Designing a minibinder for a PadR family regulator

The target is a DNA-binding transcriptional regulator of the PadR family, from Eubacteriales.

Target sequence: MEAKLVTEMSRGYLQLIVLELLDEPIHGYGLLKKLREIGYDSVEANTLYPLLCRFEKNDWAQSQWLLTEGQPQKQYKITETGSEIRRQLNYLWEQQCEIMKKVKGRLDD

Starting binder sequence: SSSLERKLRRLLRAARKLESREDRAIVLRIVRRMREVAARSDGGRPITPEIVVEVLNEYKDEISPRILALFDAFAADDDDDDDD

Structure prediction before any mutation:
């Protein structure tokens, strides 16, 4: 079991992953389901919902309770500010990938 | 309909398991507000999805992440009946 290691690794980029999932309006339960589908089984409500609340406080996401097919849903969507943050996080992620290549000795020059 | 009442009963049962007394009280206040809004019509009316949306937006600033998770699960609850 590597739950502790998964937790430490995921902290670095969970925000990016969730911001990517917010391109289309989606509710919290749908986010949990998508995270599980991509292999993030360890992310549960007690981790996701505080993150979403923080995104909203920072204006990275916005939300509203709406009727969707007759059912109440709180839907989240990335904001323009959140899209800018996502772009910066993607750039940082690409830099980390290059650093890891150097560490592993895959330098071609 | 009795479907929404079943969902509300399940939500209230789940709310009793919240560790925070404040969170439990806020959930009760939200549901009581839904009943107040529903009762305003002459003769009273059952709580409707529109009322749920209205009240949840009204309480937006008082909903902690734990309460949010509770209502999100309630909203996702399938009305063709769960798997009891």
């Amino acid at each position: 079991m590597e739950a502790k290691l998964v937790t430490e690794m995921s902290r670095g980029y969970l925000q990016l992953i969730v911001l990517e999932l917010l391109d289309e309006p989606i509710h919290g339960y749908g986010l949990l389901k998508k995270l599980r589908e991509i292999g993030y089984d360890s992310v549960e409500a007690n981790t996701l919902y505080p993150l979403l609340c923080r995104f909203e406080k920072n204006d990275w996401a916005q939300s509203q309770w709406l009727l969707t097919e007759g059912q109440p849903q709180k839907q989240y969507k990335i904001t323009e500010t959140g899209s800018e943050i996502r772009r910066q996080l993607n750039y940082l992620w690409e830099q980390q990938c290059e650093i890891m290549k150097k560490v592993k000795g895959r330098l071609d020059d | 309909s009795s479907s929404l009442e079943r969902k509300l009963r399940r939500l209230l049962r789940a709310a009793r398991k919240l560790e925070s007394r404040e969170d439990r009280a806020i959930v009760l206040r939200i549901v009581r507000r839904m009943r107040e809004v529903a009762a305003r019509s002459d003769g009273g009316r059952p709580i409707t999805p529109e009322i749920v949306v209205e009240v949840l937006n009204e309480y937006k600033d008082e909903i902690s992440p734990r309460i949010l998770a509770l209502f999100d699960a309630f909203a996702a609850d399938d009305d063709d009946d769960d798997d009891d």

All structures here are computer models, and every effect on binding is predicted from them rather than measured.

Step 1. What happens when the binder takes V53→L, L68→W and D72→V? V53 rests against the target's W65, L66, L67 and P72, and L68 against its Y49 and K74. D72 hydrogen-bonds to the target's Y49 and the backbone of G28 and Y29. Result: The trio is expected to reduce affinity sharply, so the starting design remains the current lead. No reliable bound arrangement emerges. Extra bulk and the removal of aspartate's hydrogen-bonding group are both plausible causes.

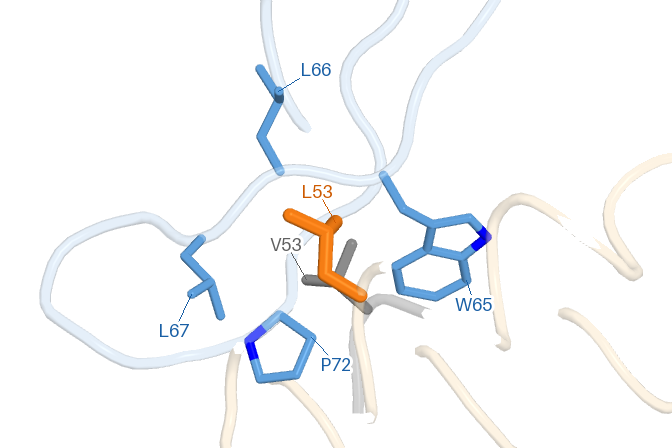
V53→L beside target W65, L66, L67 and P72, with the old side chain in gray, the new one in orange and target residues in blue. Each close-up shows one of several predicted models, with close polar atoms joined by dashes; the text follows the consensus of the predictions, so the two can differ.

Step 2. How do V53→E and D72→S fare? The valine sits in the target's nonpolar patch around W65, and the aspartate bonds to its G28, Y29 and Y49. Result: A large drop in affinity is expected, and the pair is discarded. The model cannot place this binder with confidence. Glutamate would bring a charge into greasy surroundings, while serine may be too short to reach aspartate's partners.

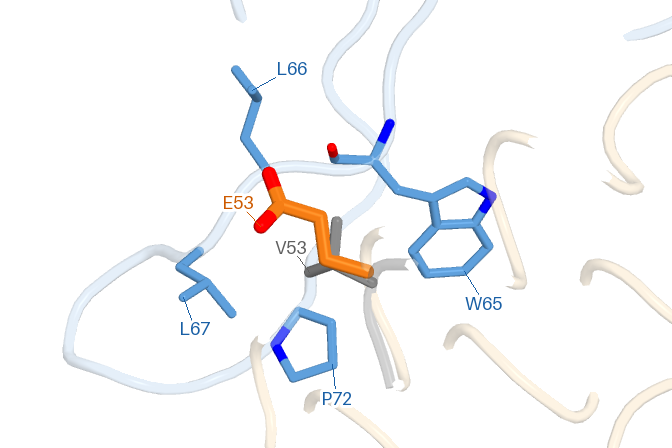
V53→E with the target's W65, L66, L67 and P72.

Step 3. What about two nonpolar swaps, V53→I and P65→M? V53 touches the target's W65, L66, L67 and P72, while P65, in binder helix 4, meets its Y49, P50 and C53. Result: These changes are expected to reduce affinity greatly, and neither is kept. With no trustworthy complex, the cause is uncertain. Isoleucine may crowd its neighbors, or flexible methionine may be a poor substitute for proline's compact ring.

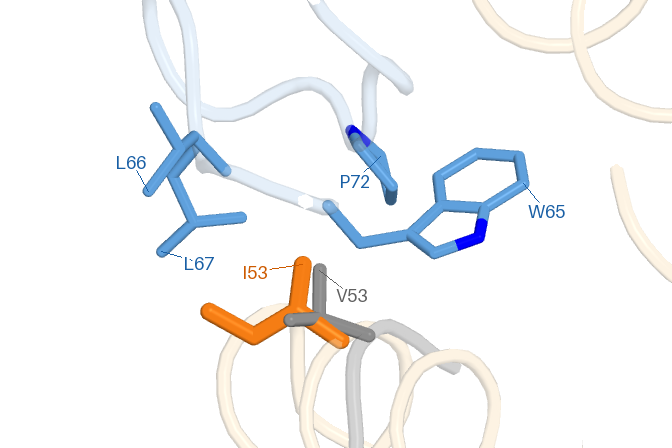
V53→I near target residues W65, L66, L67 and P72.

Step 4. How does helix 4 respond to P65→N, L68→S and A75→H? P65 and L68 both lean on the target's Y49, while A75 only grazes its W65, Q71 and P72. Result: The set is expected to reduce affinity, so the current lead stands. N65 keeps the target's Y49 but loses P50 and C53. S68 trades its packing for a hydrogen bond to target K74, and H75 makes only glancing contact. The new bond probably cannot repay the lost packing.

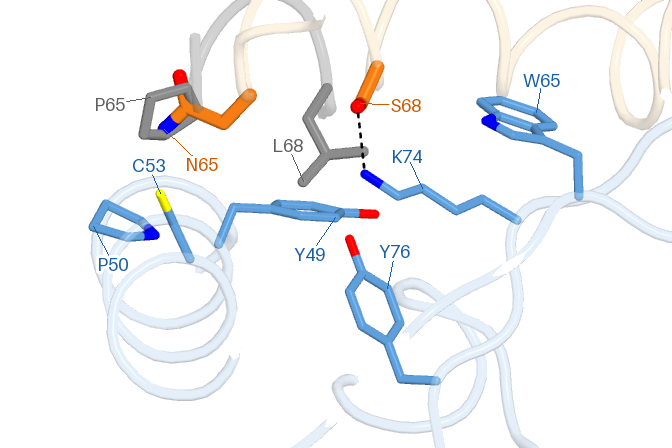
L68→S and P65→N among target residues including Y49, P50, C53 and K74.

Step 5. What do the larger side chains of L68→F and A76→I do? L68 lies against the target's Y49 and K74, and A76 against its Y29. Result: Reduced affinity is expected, and both are dropped. F68 adds contacts with the target's L52 and Y76 and I76 stays on Y29, but binder K7 loses its hydrogen bond to target Q71. The contacts do not clearly explain the decline, though the added bulk may shift the binder.

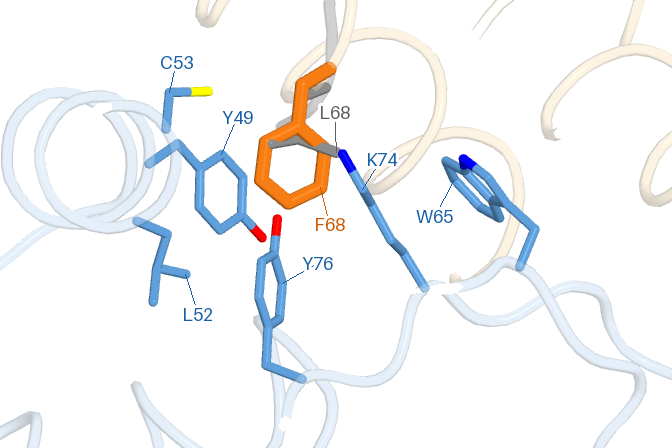
L68→F with the target's Y49, L52, K74 and Y76.

Step 6. What follows from L68→Q and A75→R? The leucine contacts the target's Y49 and K74, whereas the alanine hardly reaches the target. Result: Affinity is expected to stay about the same, and the current lead is retained. Q68 preserves leucine's contacts and hydrogen-bonds to target K74, while R75 meets target Q73. Binder K7 and A76 lose their respective links to the target's Q71 and Y29, so gains and losses may cancel.

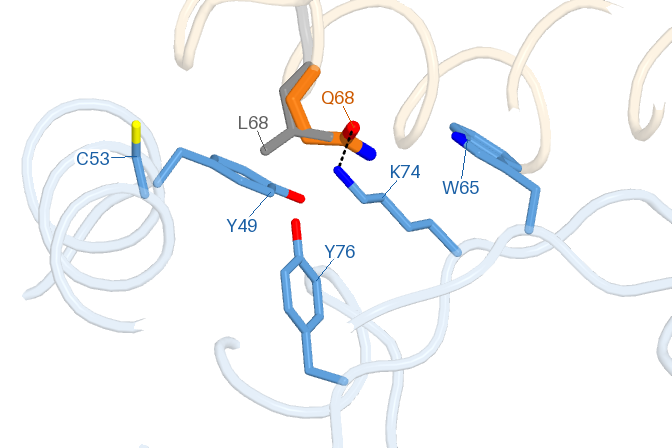
L68→Q alongside target Y49, W65 and K74.

Step 7. What if L68→Q comes with V53→A and L56→N? L68 touches the target's Y49 and K74. In helix 3, V53 and L56 both cover its W65, with V53 also reaching L66, L67 and P72. Result: This combination is expected to reduce affinity and is set aside. Q68 bonds as before and N56 still touches W65, but A53 keeps only W65, and binder P49 leaves target P72. Since Q68 is tolerated in step 6, thinner nonpolar packing from helix 3 is the likelier cause.

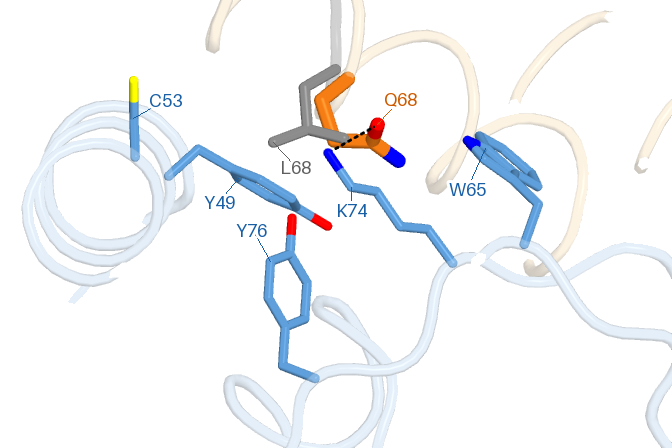
L68→Q with target residues Y49, C53, W65, K74 and Y76.

Step 8. What comes of A69→M and A75→G in helix 4? A69 touches the target's Y49, and A75 skims its W65, Q71 and P72. Result: The pair is expected to enhance affinity, and this design becomes the current lead. M69 extends across the target's A45, N46 and Y49, while G75 only brushes Q71. Methionine's long, adaptable chain plausibly covers more of that target helix, although glycine's part cannot be separated out.

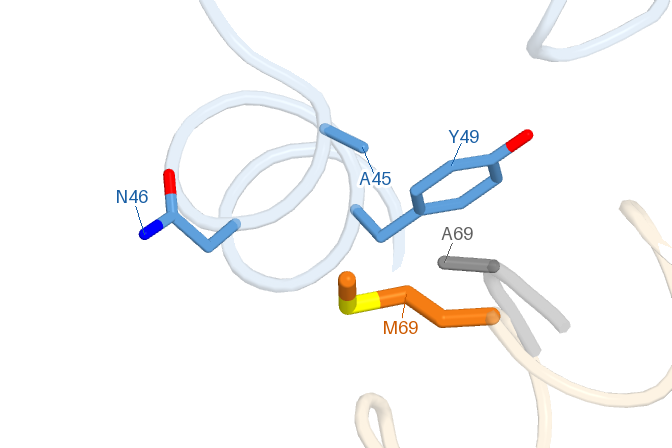
A69→M next to the target's A45, N46 and Y49.

Step 9. How do K7→R, K60→Q and I63→Q affect the design? In the current lead, K7 in helix 1 grazes target Q71, K60 in helix 3 bonds to the backbone of target S63, and loop residue I63 scarcely meets target W65. Result: Enhanced affinity is expected, and all three changes join M69 and G75 in the current lead. R7 hydrogen-bonds to Q71, Q60 to both the backbone and side chain of S63, and Q63 to the target's W65 and K74. Better-matched polar partners around the nonpolar center probably help, but no single change can claim the gain.

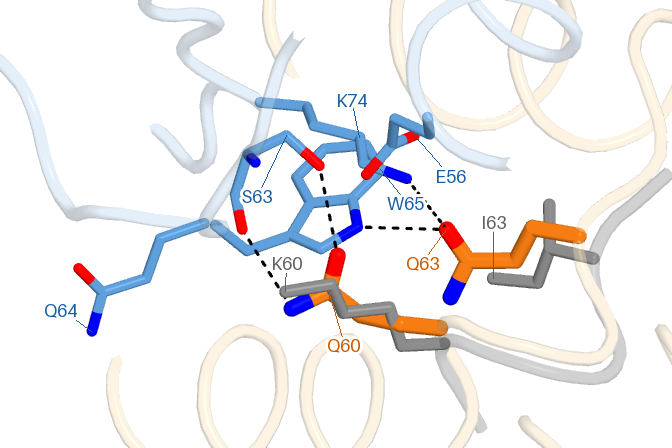
K60→Q and I63→Q near target S63, W65 and K74.

Step 10. What is the effect of L56→I, N57→V and S64→Y? L56 and N57 both lie on the target's W65, with N57 also bonding to its backbone. S64, in the loop, just reaches target C53. Result: Together they are expected to reduce affinity steeply, and none is adopted. Y64 meets C53 and bonds to target K74, and I56 stays on W65, but V57 nearly loses touch. The binder's Q60 and Q63 lose their bonds to the S63 side chain and W65, respectively. Disruption around W65 seems to outweigh the new contacts.

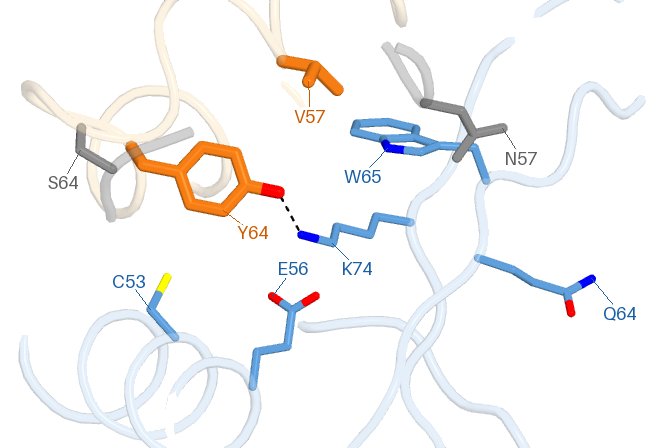
S64→Y and N57→V with target residues including C53, W65 and K74.

Step 11. How does helix 3 take V52→L, V53→L and L56→V? V52 sits against the target's P72, L56 against its W65, and V53 touches both plus L66 and L67. Result: A large reduction in affinity is expected, leaving the current lead in place. L52 and V56 keep their partners, but L53 loses P72. Hydrogen bonds from binder N57 to the W65 backbone and binder R66 to target N46 also disappear. All three swaps stay nonpolar, which suggests that shape matters here.

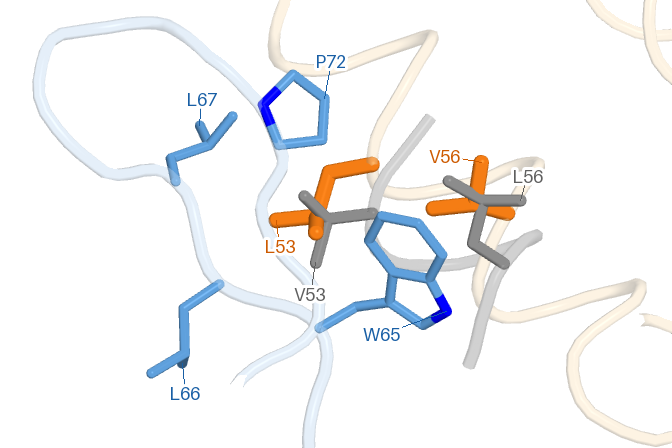
V53→L and L56→V beside the target's W65, L66, L67 and P72.

Step 12. What do S1→G and F71→L bring? S1, at the binder's tip, has no lasting target contact, while F71 in helix 4 rests on target W65. Result: They are expected to leave affinity essentially unchanged and are not carried forward. G1 has no lasting contact either, and L71 still meets W65, so an aromatic ring appears optional there. Binder R66 loses its bond to target N46 at little apparent cost.

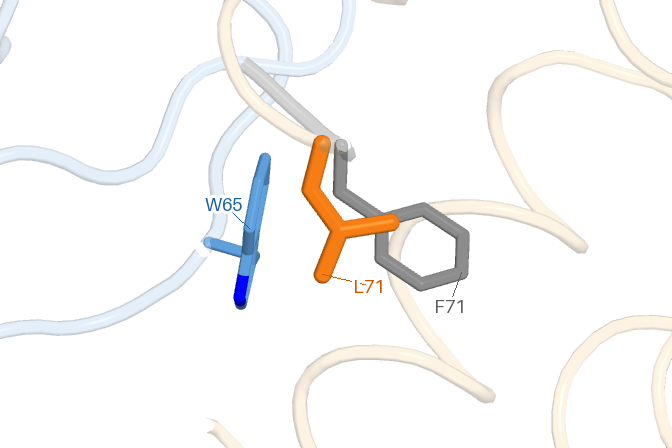
F71→L beside the target's W65.

Step 13. What happens on enlarging three residues with N57→Q, M69→Y and D72→E? N57 touches target W65 and bonds to its backbone, M69 covers target A45 and Y49, and D72 bonds to that same tyrosine. Result: The changes are expected to reduce affinity, so the current lead stays. Q57 keeps the backbone bond without the packing, Y69 adds target Y29, and E72 touches Y49 without bonding to it. Binder Q60 and R66 also lose bonds. Glutamate may be too long for aspartate's geometry, though the other changes could contribute.

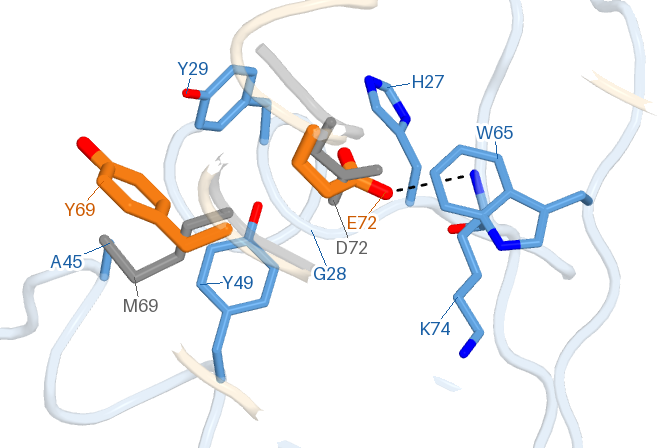
D72→E and M69→Y among target G28, Y29, A45 and Y49.

Step 14. Where do E50→V, L56→P and F71→L take the design? E50 lies along the target's L67, while L56 and F71 both contact its W65. Result: This set is expected to reduce affinity severely and is rejected. The model finds no dependable way to seat the binder. L71 is tolerated in step 12, and proline is the main suspect because it lacks the backbone hydrogen needed within a helix. A contribution from V50 remains possible.

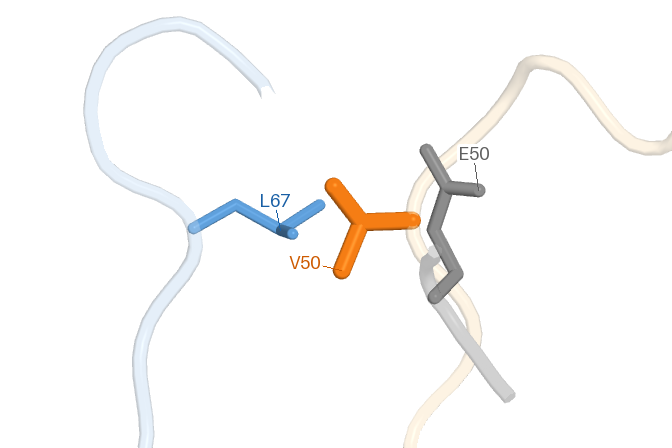
E50→V near target L67, with the variant laid onto the earlier design's pose.

Step 15. How do P49→M and N57→K compare with the current lead? P49, early in helix 3, touches target L67, and N57 lies against target W65 and bonds to its backbone. Result: Little change in affinity is expected, and neither is kept. M49 reaches both L67 and P72 on the target, and binder F74 also meets P72. K57 stays against W65 without the bond, and Q60 loses its bond to the target's S63 side chain. Extra packing may offset those losses.

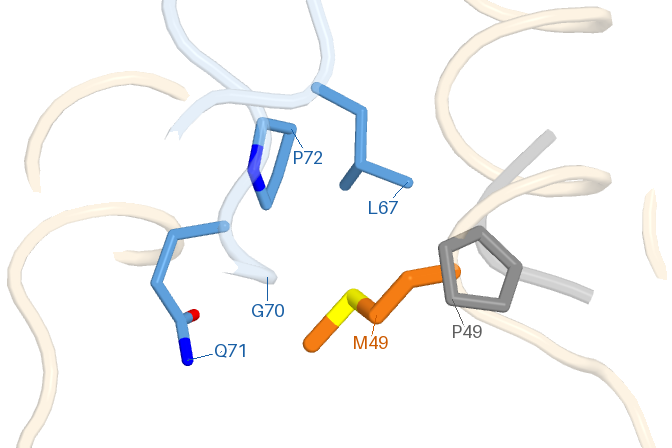
P49→M with the target's L67, G70, Q71 and P72.

Step 16. What does removing two charges through R7→V and E50→Q do? R7 hydrogen-bonds to target Q71, and E50 rests on target L67. Result: Affinity is expected to hold roughly level, and the current lead is unchanged. V7 has no stable target contact, Q50 stays on L67, and binder R66 loses its bond to target N46. The R7 bond therefore looks dispensable, and position 50 may contribute more through its carbon chain than its charge.

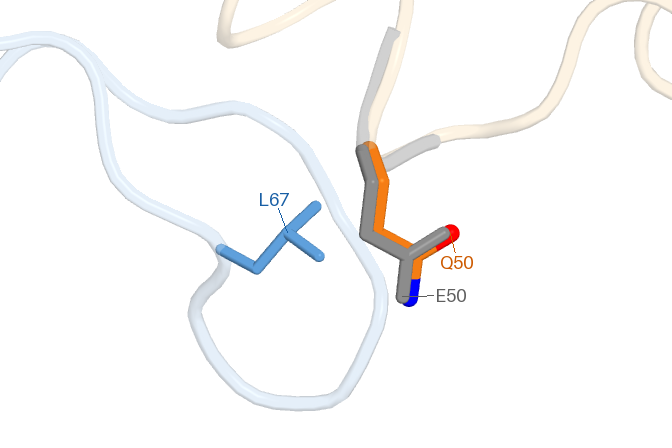
E50→Q next to target residue L67.

Step 17. What about Q63→N with P65→Y? Q63 bonds to the target's W65 and K74, and P65 nestles against its Y49, P50 and C53. Result: The two are expected to reduce affinity and are left behind. N63 has no lasting target contact, Y65 loses C53, and binder R66 lets go of target N46, although Q60 gains contact with K74. Asparagine is probably too short to make glutamine's bonds, and tyrosine may fit less neatly than proline.

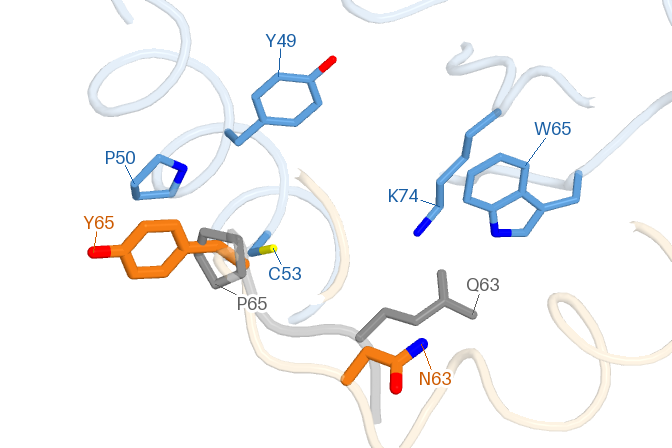
P65→Y and Q63→N with target Y49, P50, C53, W65 and K74.

Step 18. How does the binder fare with M69→Q and F71→L? M69 spans the target's A45 and Y49, and F71 touches its W65. Result: No appreciable shift in affinity is expected, so the current lead remains. Both new residues keep those contacts. Binder D72 gains a bond to the backbone of target Y29, while R66 loses its bond to target N46. Glutamine resembles methionine in length, suggesting that reach matters more than polarity at position 69.

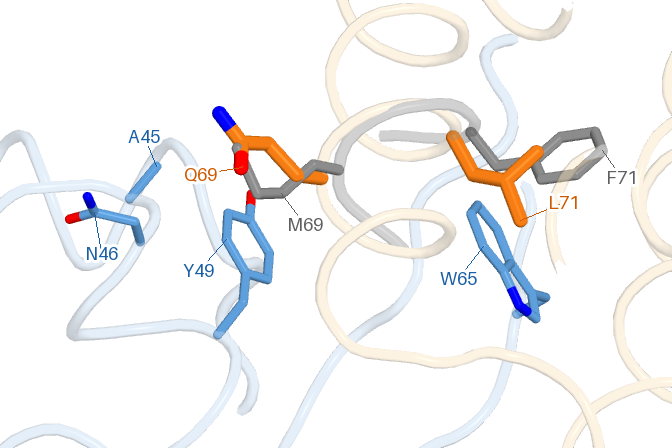
M69→Q and F71→L near the target's A45, N46, Y49 and W65.

Step 19. What results from V53→A, F74→H and A76→F? V53 contacts the target's W65, L66, L67 and P72, F74 brushes its P72, and A76 meets its Y29. Result: The trio is expected to leave affinity much as it is and is not adopted. A53 keeps only W65, H74 has no lasting contact, and binder R66 loses its bond to target N46. Binder F76 and P49 now reach P72, which may compensate for the smaller residue at 53.

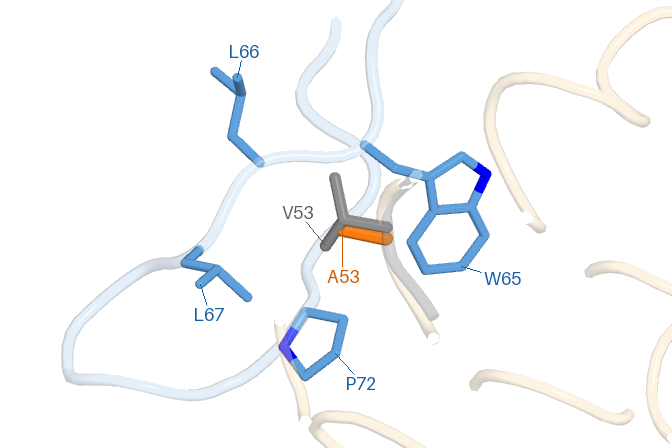
V53→A with target residues W65, L66, L67 and P72.

The best design overall comes from step 9. It carries K7→R, K60→Q, I63→Q, A69→M and A75→G, has a confidently modelled interface, and is predicted to bind far better than the start.

Final binder sequence: SSSLERRLRRLLRAARKLESREDRAIVLRIVRRMREVAARSDGGRPITPEIVVEVLNEYQDEQSPRILMLFDAFGADDDDDDDD

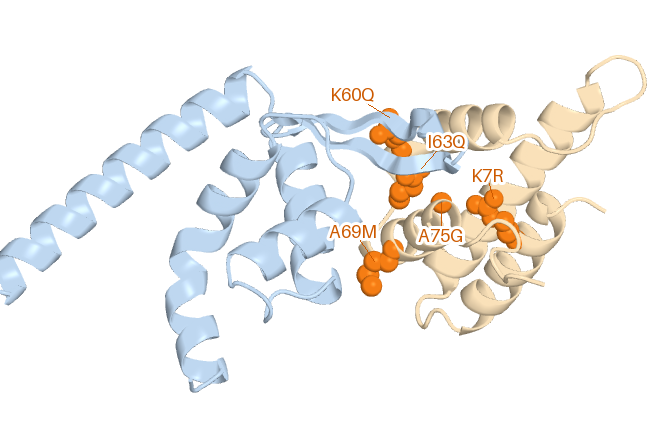
The whole final complex, with the target in pale blue, the binder in pale orange and side chains that differ from the start as orange spheres.

So what does this target want? The predictions favor closely fitted nonpolar side chains over its strand residues W65, L66, L67 and P72, supplied mainly by the binder's V52, V53, L56 and F71. Leucine also serves at 71. Position 53 appears to need a small residue: every design that enlarges it fares much worse, while alanine is tolerated in one combination. Every design that replaces L56 also falls behind.

On the target's helical surface around Y49, the predictions favor the binder's compact P65, medium-sized L68 and short, hydrogen-bonding D72. A long, flexible methionine at 69 extends coverage to target A45, and glutamine appears acceptable at either 68 or 69. Around these patches, the predictions favor glutamines at binder positions 60 and 63, long enough to bond to the target's S63, W65 and K74. Binder positions 7, 49 and 50 look more forgiving.

The changes always come in groups, so these preferences are inferences. With that caution, the predictions argue against bulk at binder positions 53 and 68, proline in the middle of helix 3, replacing P65 or D72, and shortening Q63, even when the new design picks up contacts elsewhere.